# Nanobody design against a TlpA family protein disulfide reductase

Target, a TlpA family protein disulfide reductase from Actinomycetota: MHRRAIAVTTLVGCLLAACSSGKASPFFIRLSGRMPAVSGTTLLGESFGSADYTGKIVVVNFWNYDCPPCRQEQPVLQADWASLRSKGVSFVGVMFVGGVPAWPGDQAAARAYLQQFGVTYPVLVDDHSSIARSFAIQGIPTTVIADGNGQLRFRVLGRVRSGQLEQLINELG

Starting nanobody, numbered sequentially rather than by an antibody scheme: DVQLQESGGGLVQAGGSLRLSCAASGSIGGFYSVGWWRQAPGKEREFVARIKSSREIDLADSVKGRFTISIDSAENTLALQMNRLKPEDTAVYYCFAMSHRFYWGQGTQVTVSS

A model of the two together, with the target as the first chain:
């Protein structure tokens, strides 16, 4: 008797009953450790570095313009930015380029995307994916939150849902 | 876990043609985008061609008019048809796929002799 499909189905059903009886929390992981440095040139040609986020809660969003779930979360991220920027929260987008040199065609497409979606927070091209690698990012979209002391606190798995960033940031006090 | 496997590389004389294929262990149509990058000796990996999530095609300027990228849904493969090959096209060609995760093939050598 090496087939366990019935037992697995029953256990999954019982556990999912808690999920089905209420709104399932979006998946996230609690993090610890020092936030890696985030620096570079924005898609608009501006410098970005530690002076832009030191002392602030930092939301780092790893994305690509050709990623459908990244597009789905974009309005939520922009609304959260509009709401949170006056509360000592910094946002930075980090465009994934697959571990290779940034291609100018990707930068042009990304700028068009920012204009289309009305993105107003800074967005970096992550040449050779060095920033994504330092954060151990293996997939997109992924959003990381660090506190005002430069400590990693949360990693959201998959797209950010309405209200999720506010809830996690409120936990930080 | 998705794996990508390239085939079709080899030695060809300048002016010749080659067709590369990339087989995926998952559905090729299920990725956000799929494409080809290449790396010549002593150079960084560079973009060649891709099919975006919209199914629009991007081609590097250096290959426009010579290379064609396509998906064969029946065979579940990504193809790169390379015509009028030049010695400058000599490189290892890598298949790339993006979904919620990122996947690279191991590469296939293309050598174009003068």
């Amino acid at each position: 008797m090496h087939r366990r499909a019935i037992a697995v189905t029953t256990l999954v059903g019982c556990l999912l009953a808690a999920c089905s009886s209420g709104k399932a929390s979006p998946f996230f992981i609690r993090l610890s450790g020092r936030m890696p440095a985030v620096s570079g040139t924005t898609l608009l040609g501006e410098s970005f570095g530690s002076a832009d986020y030191t002392g602030k809660i930092v939301v780092v969003n790893f994305w690509n313009y050709d990623c459908p779930p990244c597009r789905q979360e974009q309005p939520v991220l922009q609304a959260d930015w509009a709401s949170l920027r006056s509360k000592g929260v910094s946002f930075v987008g980090v465009m994934f380029v697959g571990g290779v040199p940034a291609w100018p065609g990707d930068q042009a497409a990304a700028r068009a995307y920012l204009q289309q979606f009305g993105v107003t927070y800074p967005v970096l091209v992550d040449d050779h994916s060095s920033i994504a690698r330092s954060f151990a990012i293996q997939g997109i979209p992924t959003t990381v939150i660090a506190d005002g002391n430069g400590q990693l606190r949360f990693r959201v798995l998959g797209r950010v849902r309405s209200g999720q960033l506010e809830q996690l940031i409120n936990e930080l006090g | 876990d998705v794996q990508l496997q390239e085939s079709g590389g080899g030695l060809v004389q300048a002016g010749g043609s080659l067709r590369l294929s990339c087989a995926a262990s998952g559905s090729i149509g299920g990725f956000y985008s799929v494409g080809w990058w290449r790396q010549a000796p002593g150079k960084e990996r560079e973009f060649v061609a891709r099919i975006k999530s919209s199914r629009e095609i991007d081609l590097a300027d250096s290959v426009k008019g010579r290379f064609t990228i396509s998906i064969d849904s029946a065979e579940n493969t990504l193809a790169l048809q390379m015509n009028r090959l030049k010695p400058e096209d000599t490189a290892v060609y890598y298949c790339f796929a993006m979904s919620h995760r990122f996947y690279w093939g191991q590469g296939t050598q293309v050598t174009v002799s003068s």

All structures and binding effects here are computed, not measured, and may be mistaken.

## CDR1, CDR2 and the target's cysteine loop

Y32R is predicted to impair binding severely. In the binder's CDR1, Y32 rests against target C67, P68 and P69. The arginine variant cannot be placed reliably, but a flexible, charged side chain probably suits this nonpolar patch less than a ring does.

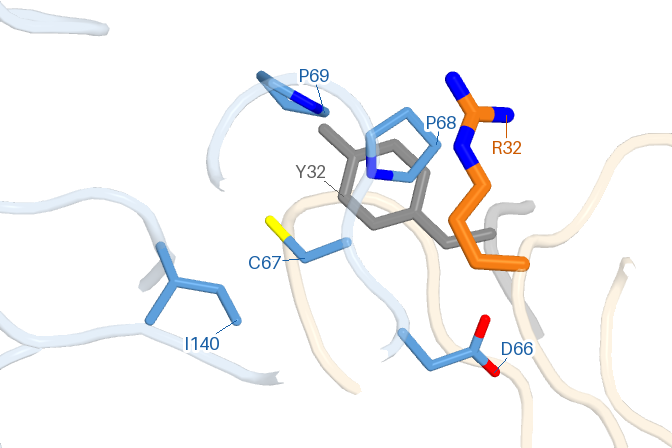
Y32R beside target D66, C67, P68, P69 and I140, with the old side chain gray, the new one orange and target residues blue. In every panel, a dashed line is a polar contact in that particular model; the discussion ignores those that don't recur across predictions.

S54D/D58K scores far below the starting design. Binder position 54 loses a marginal contact with target D66, while K58 still meets target W103. The binder's R50 and K52 gain salt bridges to target D66, but its S53 stops hydrogen bonding there, possibly a poor trade.

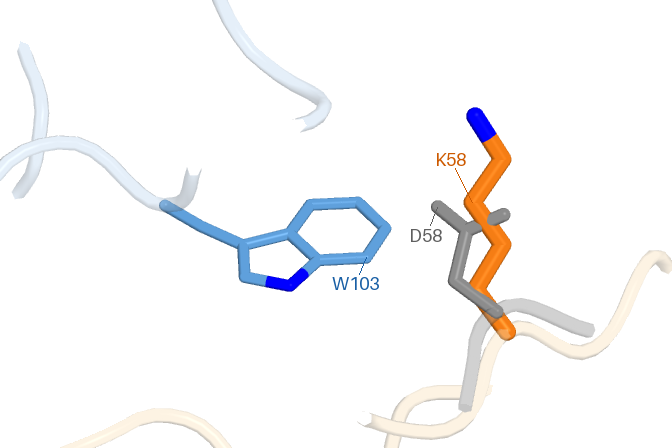
D58K beside target W103.

With S53I, predicted affinity falls. This CDR2 serine hydrogen bonds to target D66 and R71, whereas isoleucine only grazes target P68. A small hydroxyl side chain seems better suited to these charged partners.

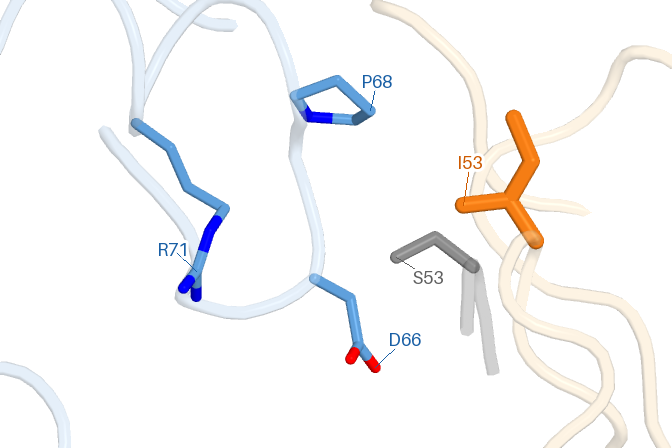
S53I with target D66, P68 and R71.

The predicted effect of S33R/H100M is negative. Binder R33 adds a hydrogen bond to target N64 and salt bridges to target D66 and D106, and M100 keeps the backbone bond to target I140. Binder E44 leaves target P101, but the contacts do not clearly explain the decline.

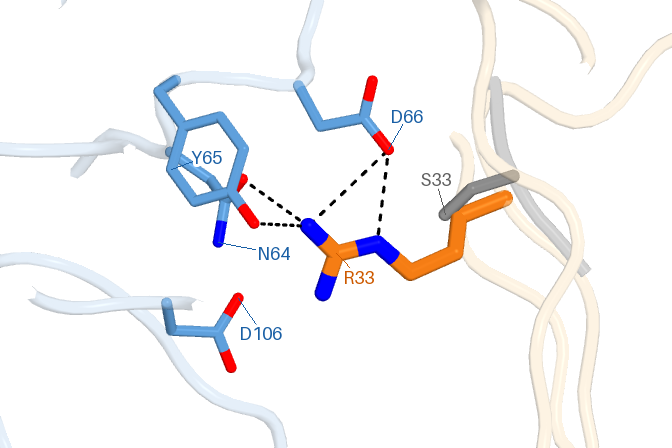
S33R among target N64, Y65, D66 and D106.

Y32W is predicted to improve binding and becomes the working design. Tryptophan keeps tyrosine's contacts with target C67, P68 and P69 and also reaches target I140, suggesting that the larger ring covers the patch better. In the binder's CDR3, H100 and R101 gain hydrogen bonds to the target backbone at I140 and Q138, respectively.

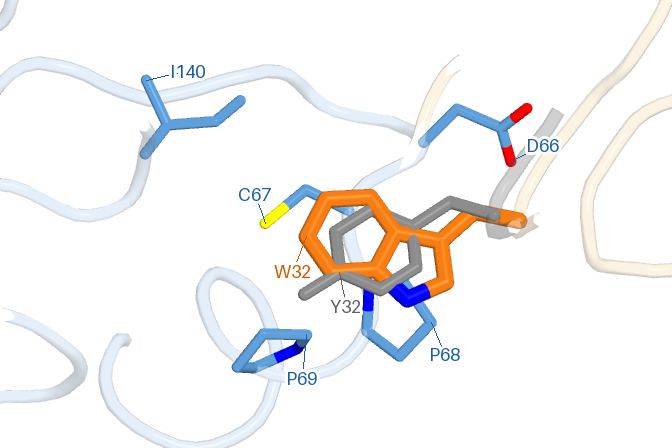
Y32W with target C67, P68, P69 and I140.

## Around target W103 and F96

D58A/F102S scores far below the working design. Binder A58 still touches target W103, but where F102 spans target F96, V97 and G98, serine reaches only F96. Binder S53 also loses its hydrogen bonds to target D66. Either swap could be responsible.

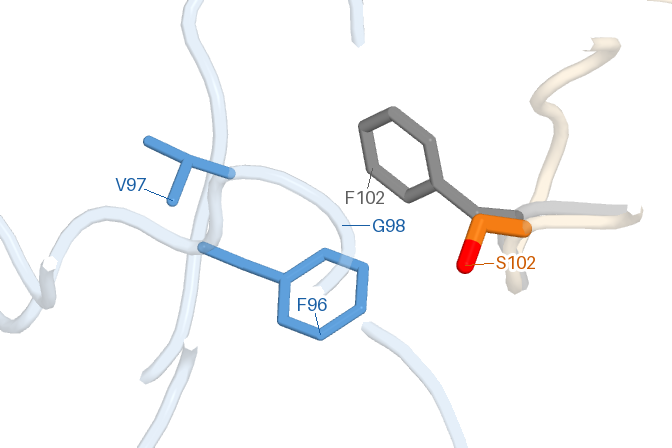
F102S beside target F96, V97 and G98.

Predicted affinity falls sharply with R50S. The binder's arginine hydrogen bonds to target Y65 and forms a salt bridge with target D106. Serine makes no lasting contact, presumably because it lacks both the reach and the charge.

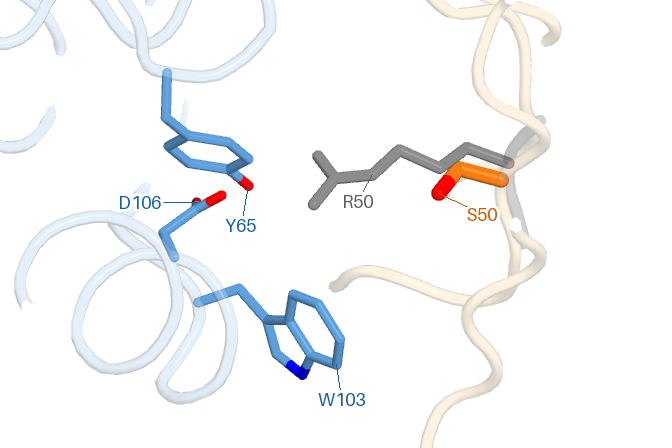
R50S with target Y65, W103 and D106.

D58I/R101I has a strongly negative predicted effect. Binder I58 stays against target W103. Isoleucine at binder position 101 has no side-chain donor to replace arginine's hydrogen bond to the target Q138 backbone, and binder H100 loses its added bond to target I140. A looser CDR3 may contribute, though the swaps are not separated.

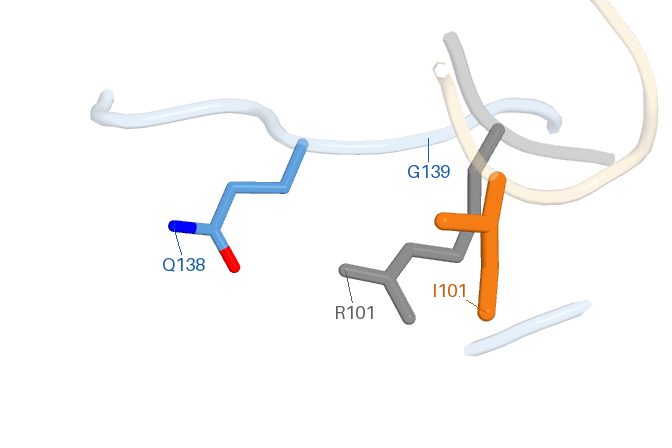
R101I near target Q138 and G139, with the old binder overlaid on the new pose.

For D58T/L59I, predicted affinity is much lower. Neither new residue keeps hold of target W103. As with S54D/D58K, the binder's R50 and K52 pair with target D66 while its S53 lets go, so the cost may extend beyond the swapped positions.

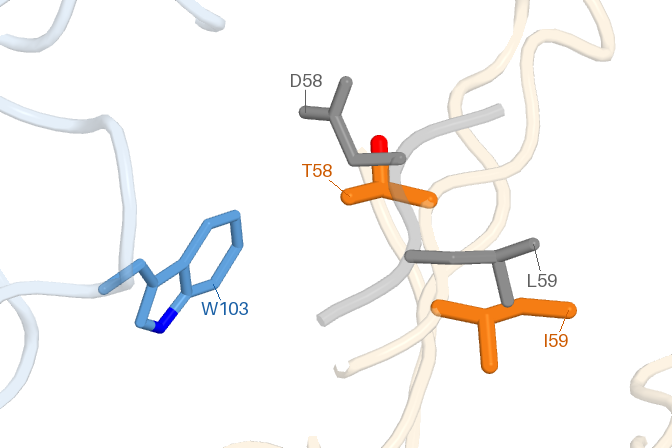
D58T/L59I near target W103.

## CDR3 and the contacts around target D66

M98L/F102Y scores above the working design, and both swaps are carried forward with Y32W. Binder Y102 preserves the ring's contacts with target F96, V97 and G98, while L98 touches target N64 and D66 more lightly than methionine does. Binder R50 gains packing against target Y65. These modest shifts do not reveal which swap helps.

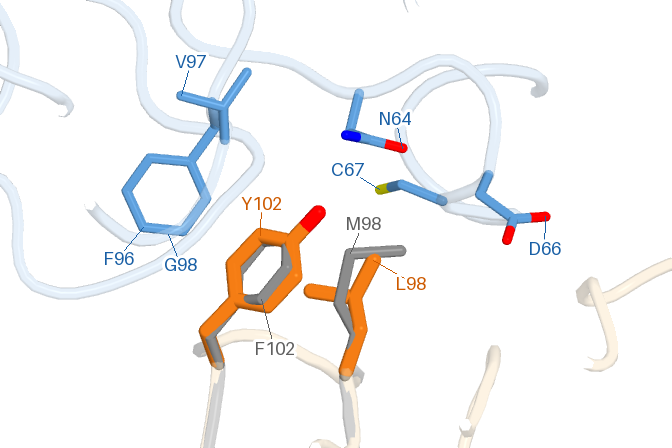
M98L/F102Y with target N64, D66, F96, V97 and G98.

S54D/H100R leaves predicted affinity about the same, so the working design stands. Binder position 54 gives up only a glancing contact with target D66. R100 retains the bond to target I140, which joins backbone to backbone and so need not depend on histidine.

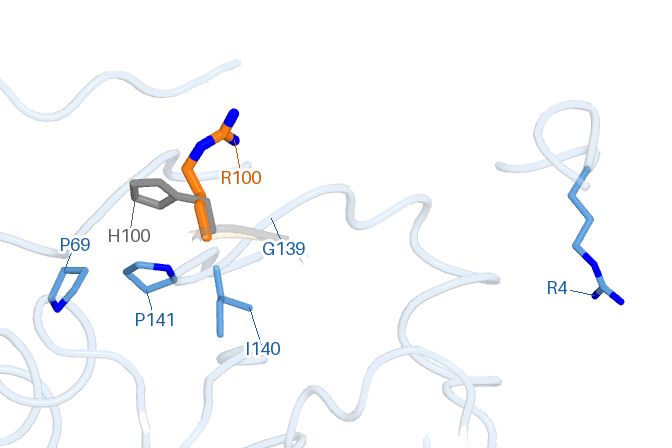
H100R near target P69, G139, I140 and P141.

S33V is predicted to impair binding greatly. In the working design, S33 hydrogen bonds to target D66, whereas valine can only lean against it. Binder S53 loses its bonds to the same aspartate, suggesting that a branched, nonpolar group disturbs the surrounding polar network.

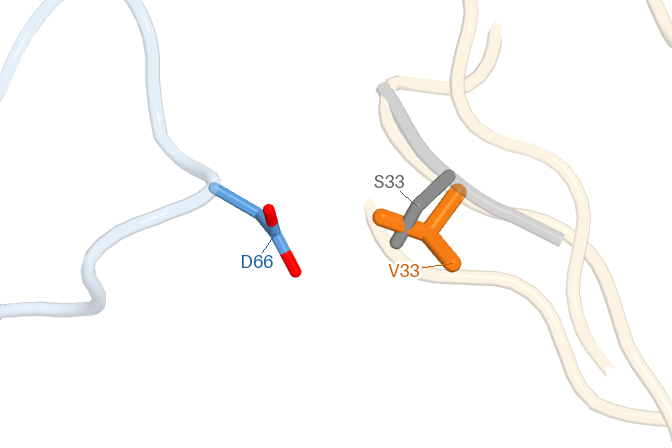
S33V beside target D66.

With S53P/Y102H, predicted affinity falls steeply. Proline has neither a backbone NH nor a hydroxyl, and binder position 53 loses its hold on target D66. Binder R50 also loses its salt bridge to target D106. Since H102 still covers target F96, V97 and G98, proline is the likelier cause, though it is not tested alone.

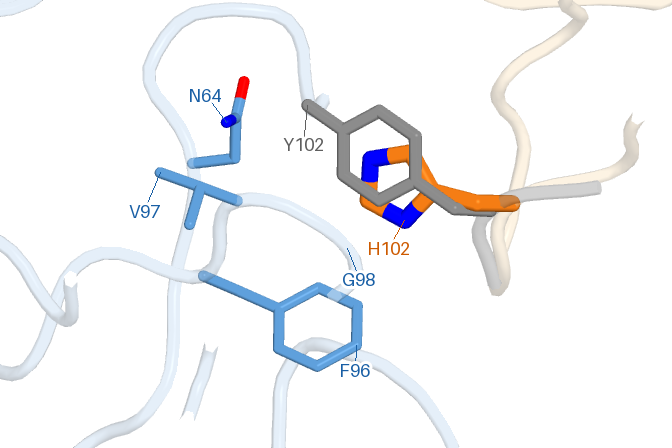
Y102H with target N64, F96, V97 and G98.

D58G/R101Y scores far below the working design. Binder G58 drops a faint contact with target W103, and Y101 trades a hydrogen bond to the target Q138 backbone for packing against target F96 and Q138. Binder S53 again loses its bonds to target D66. The new packing apparently cannot offset these losses.

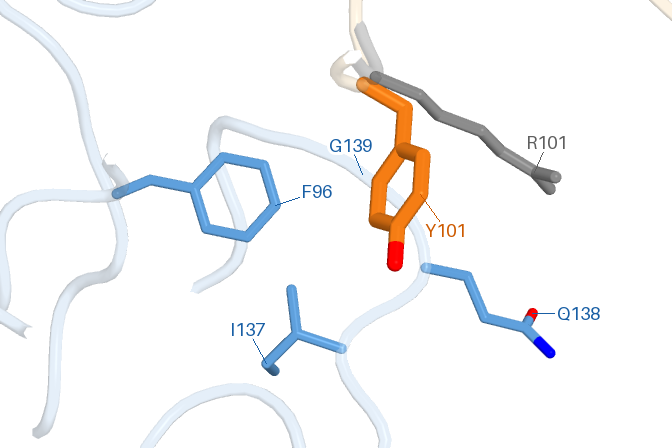
R101Y among target F96, I137, Q138 and G139.

The predicted effect of S33A/Y102F is negative. Phenylalanine meets the same target residues as tyrosine, but alanine cannot make serine's side-chain hydrogen bond to target D66, and binder S53 loses its bonds there too. The contacts point toward the alanine, although each swap removes a hydroxyl.

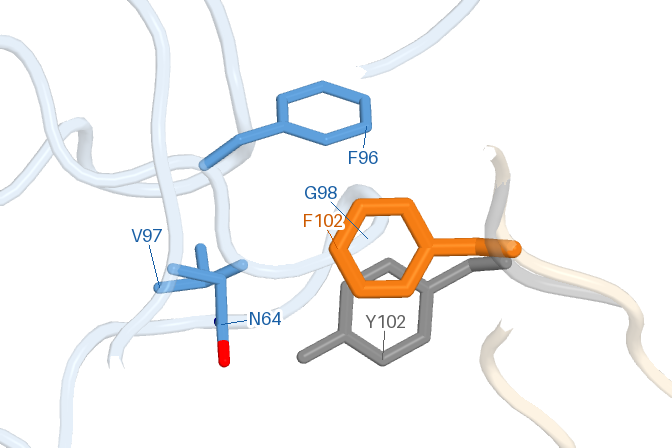
Y102F beside target N64, F96, V97 and G98.

Predicted affinity is lower with Y102D. Aspartate still touches target F96 and G98 but misses V97, and the binder's H100 and R101 lose hydrogen bonds to the target backbone. A short, charged side chain is probably a poor substitute for a ring on this nonpolar surface.

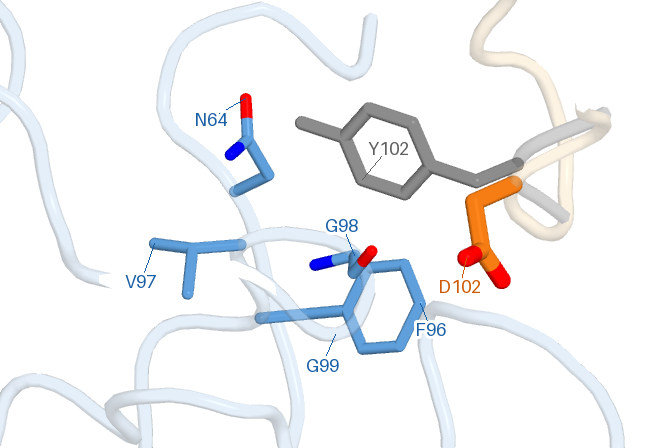
Y102D near target F96, V97, G98 and G99.

With K52R/Y102W, predicted affinity rises, and both swaps join the working design. Where binder K52 only lies against target D66, arginine adds a salt bridge to it and reaches target Y65, while binder S53 keeps its bonds. W102 sets a broader ring against target F96, V97 and G98. Either swap, or both, may supply the gain.

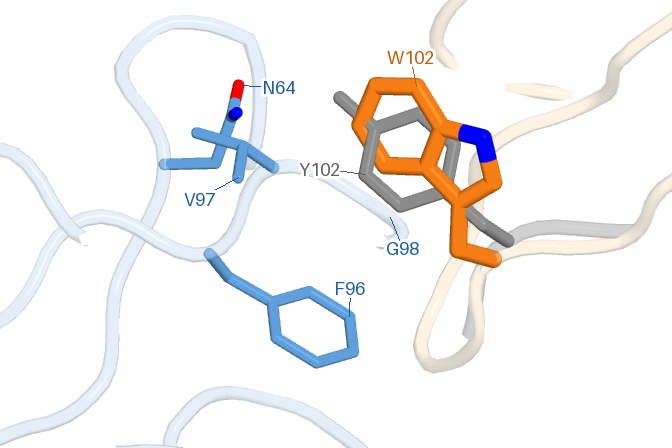
Y102W with target N64, F96, V97 and G98.

S33G/R52P has a strongly negative predicted effect. Binder G33 no longer touches target D66, and P52 barely reaches it, losing arginine's salt bridge and its contact with target Y65. Binder S53 also loses its backbone bond to target D66. A new salt bridge from binder R55 to that aspartate apparently does not compensate.

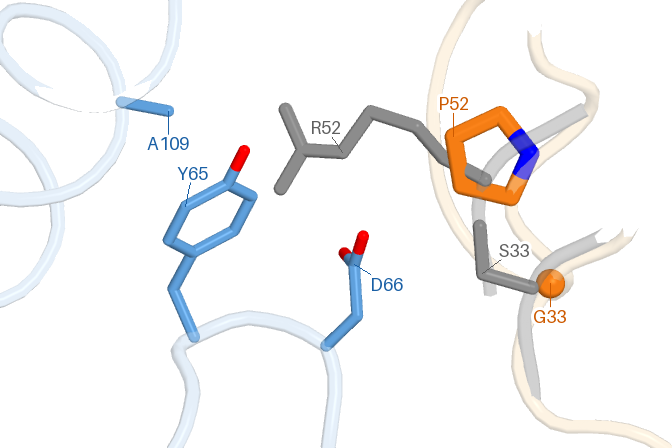
S33G/R52P near target Y65, D66 and A109.

## The whole interface

The best design is Y32W/K52R/M98L/F102W relative to the start, and its predicted affinity is much higher. Its interface is modelled with confidence.

Final nanobody: DVQLQESGGGLVQAGGSLRLSCAASGSIGGFWSVGWWRQAPGKEREFVARIRSSREIDLADSVKGRFTISIDSAENTLALQMNRLKPEDTAVYYCFALSHRWYWGQGTQVTVSS

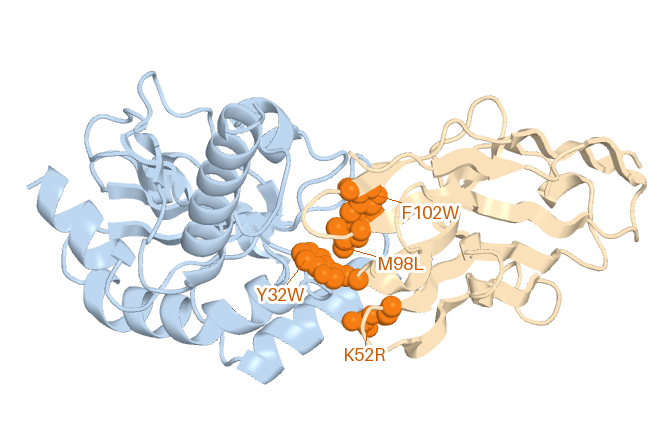
The final complex, with the target pale blue, the binder pale orange and side chains that differ from the start as orange spheres.

The predictions favor aromatic rings on the target's nonpolar patches. Tryptophan at binder position 32 covers target C67, P68, P69 and I140, and is the only gain traced to a single swap. Binder position 102 favors a large ring against target F96, V97 and G98, although tyrosine arrives together with L98 and tryptophan together with R52.

Around target D66, the predictions favor serines at binder positions 33 and 53, alongside arginine at 52. Binder R50 supplies the long, positive side chain that reaches target Y65 and D106. Extra salt bridges are not enough: every variant that loses binder S53's backbone bond to target D66 scores lower, even when new charge pairs form.

Binder position 100 holds target I140 through its backbone and appears to accept arginine as well as histidine. The binder's framework residues W37, E44, F47 and W104, never varied, complete the modelled interface around target V100, P101 and W103.

The swaps to avoid are those that put a charged side chain in place of a ring at binder position 32 or 102, make 33 or 53 nonpolar, or shorten R50. Keeping binder D58 and avoiding proline at 52 or 53 also look prudent: every variant that departs from this scores far lower, though always with another swap present.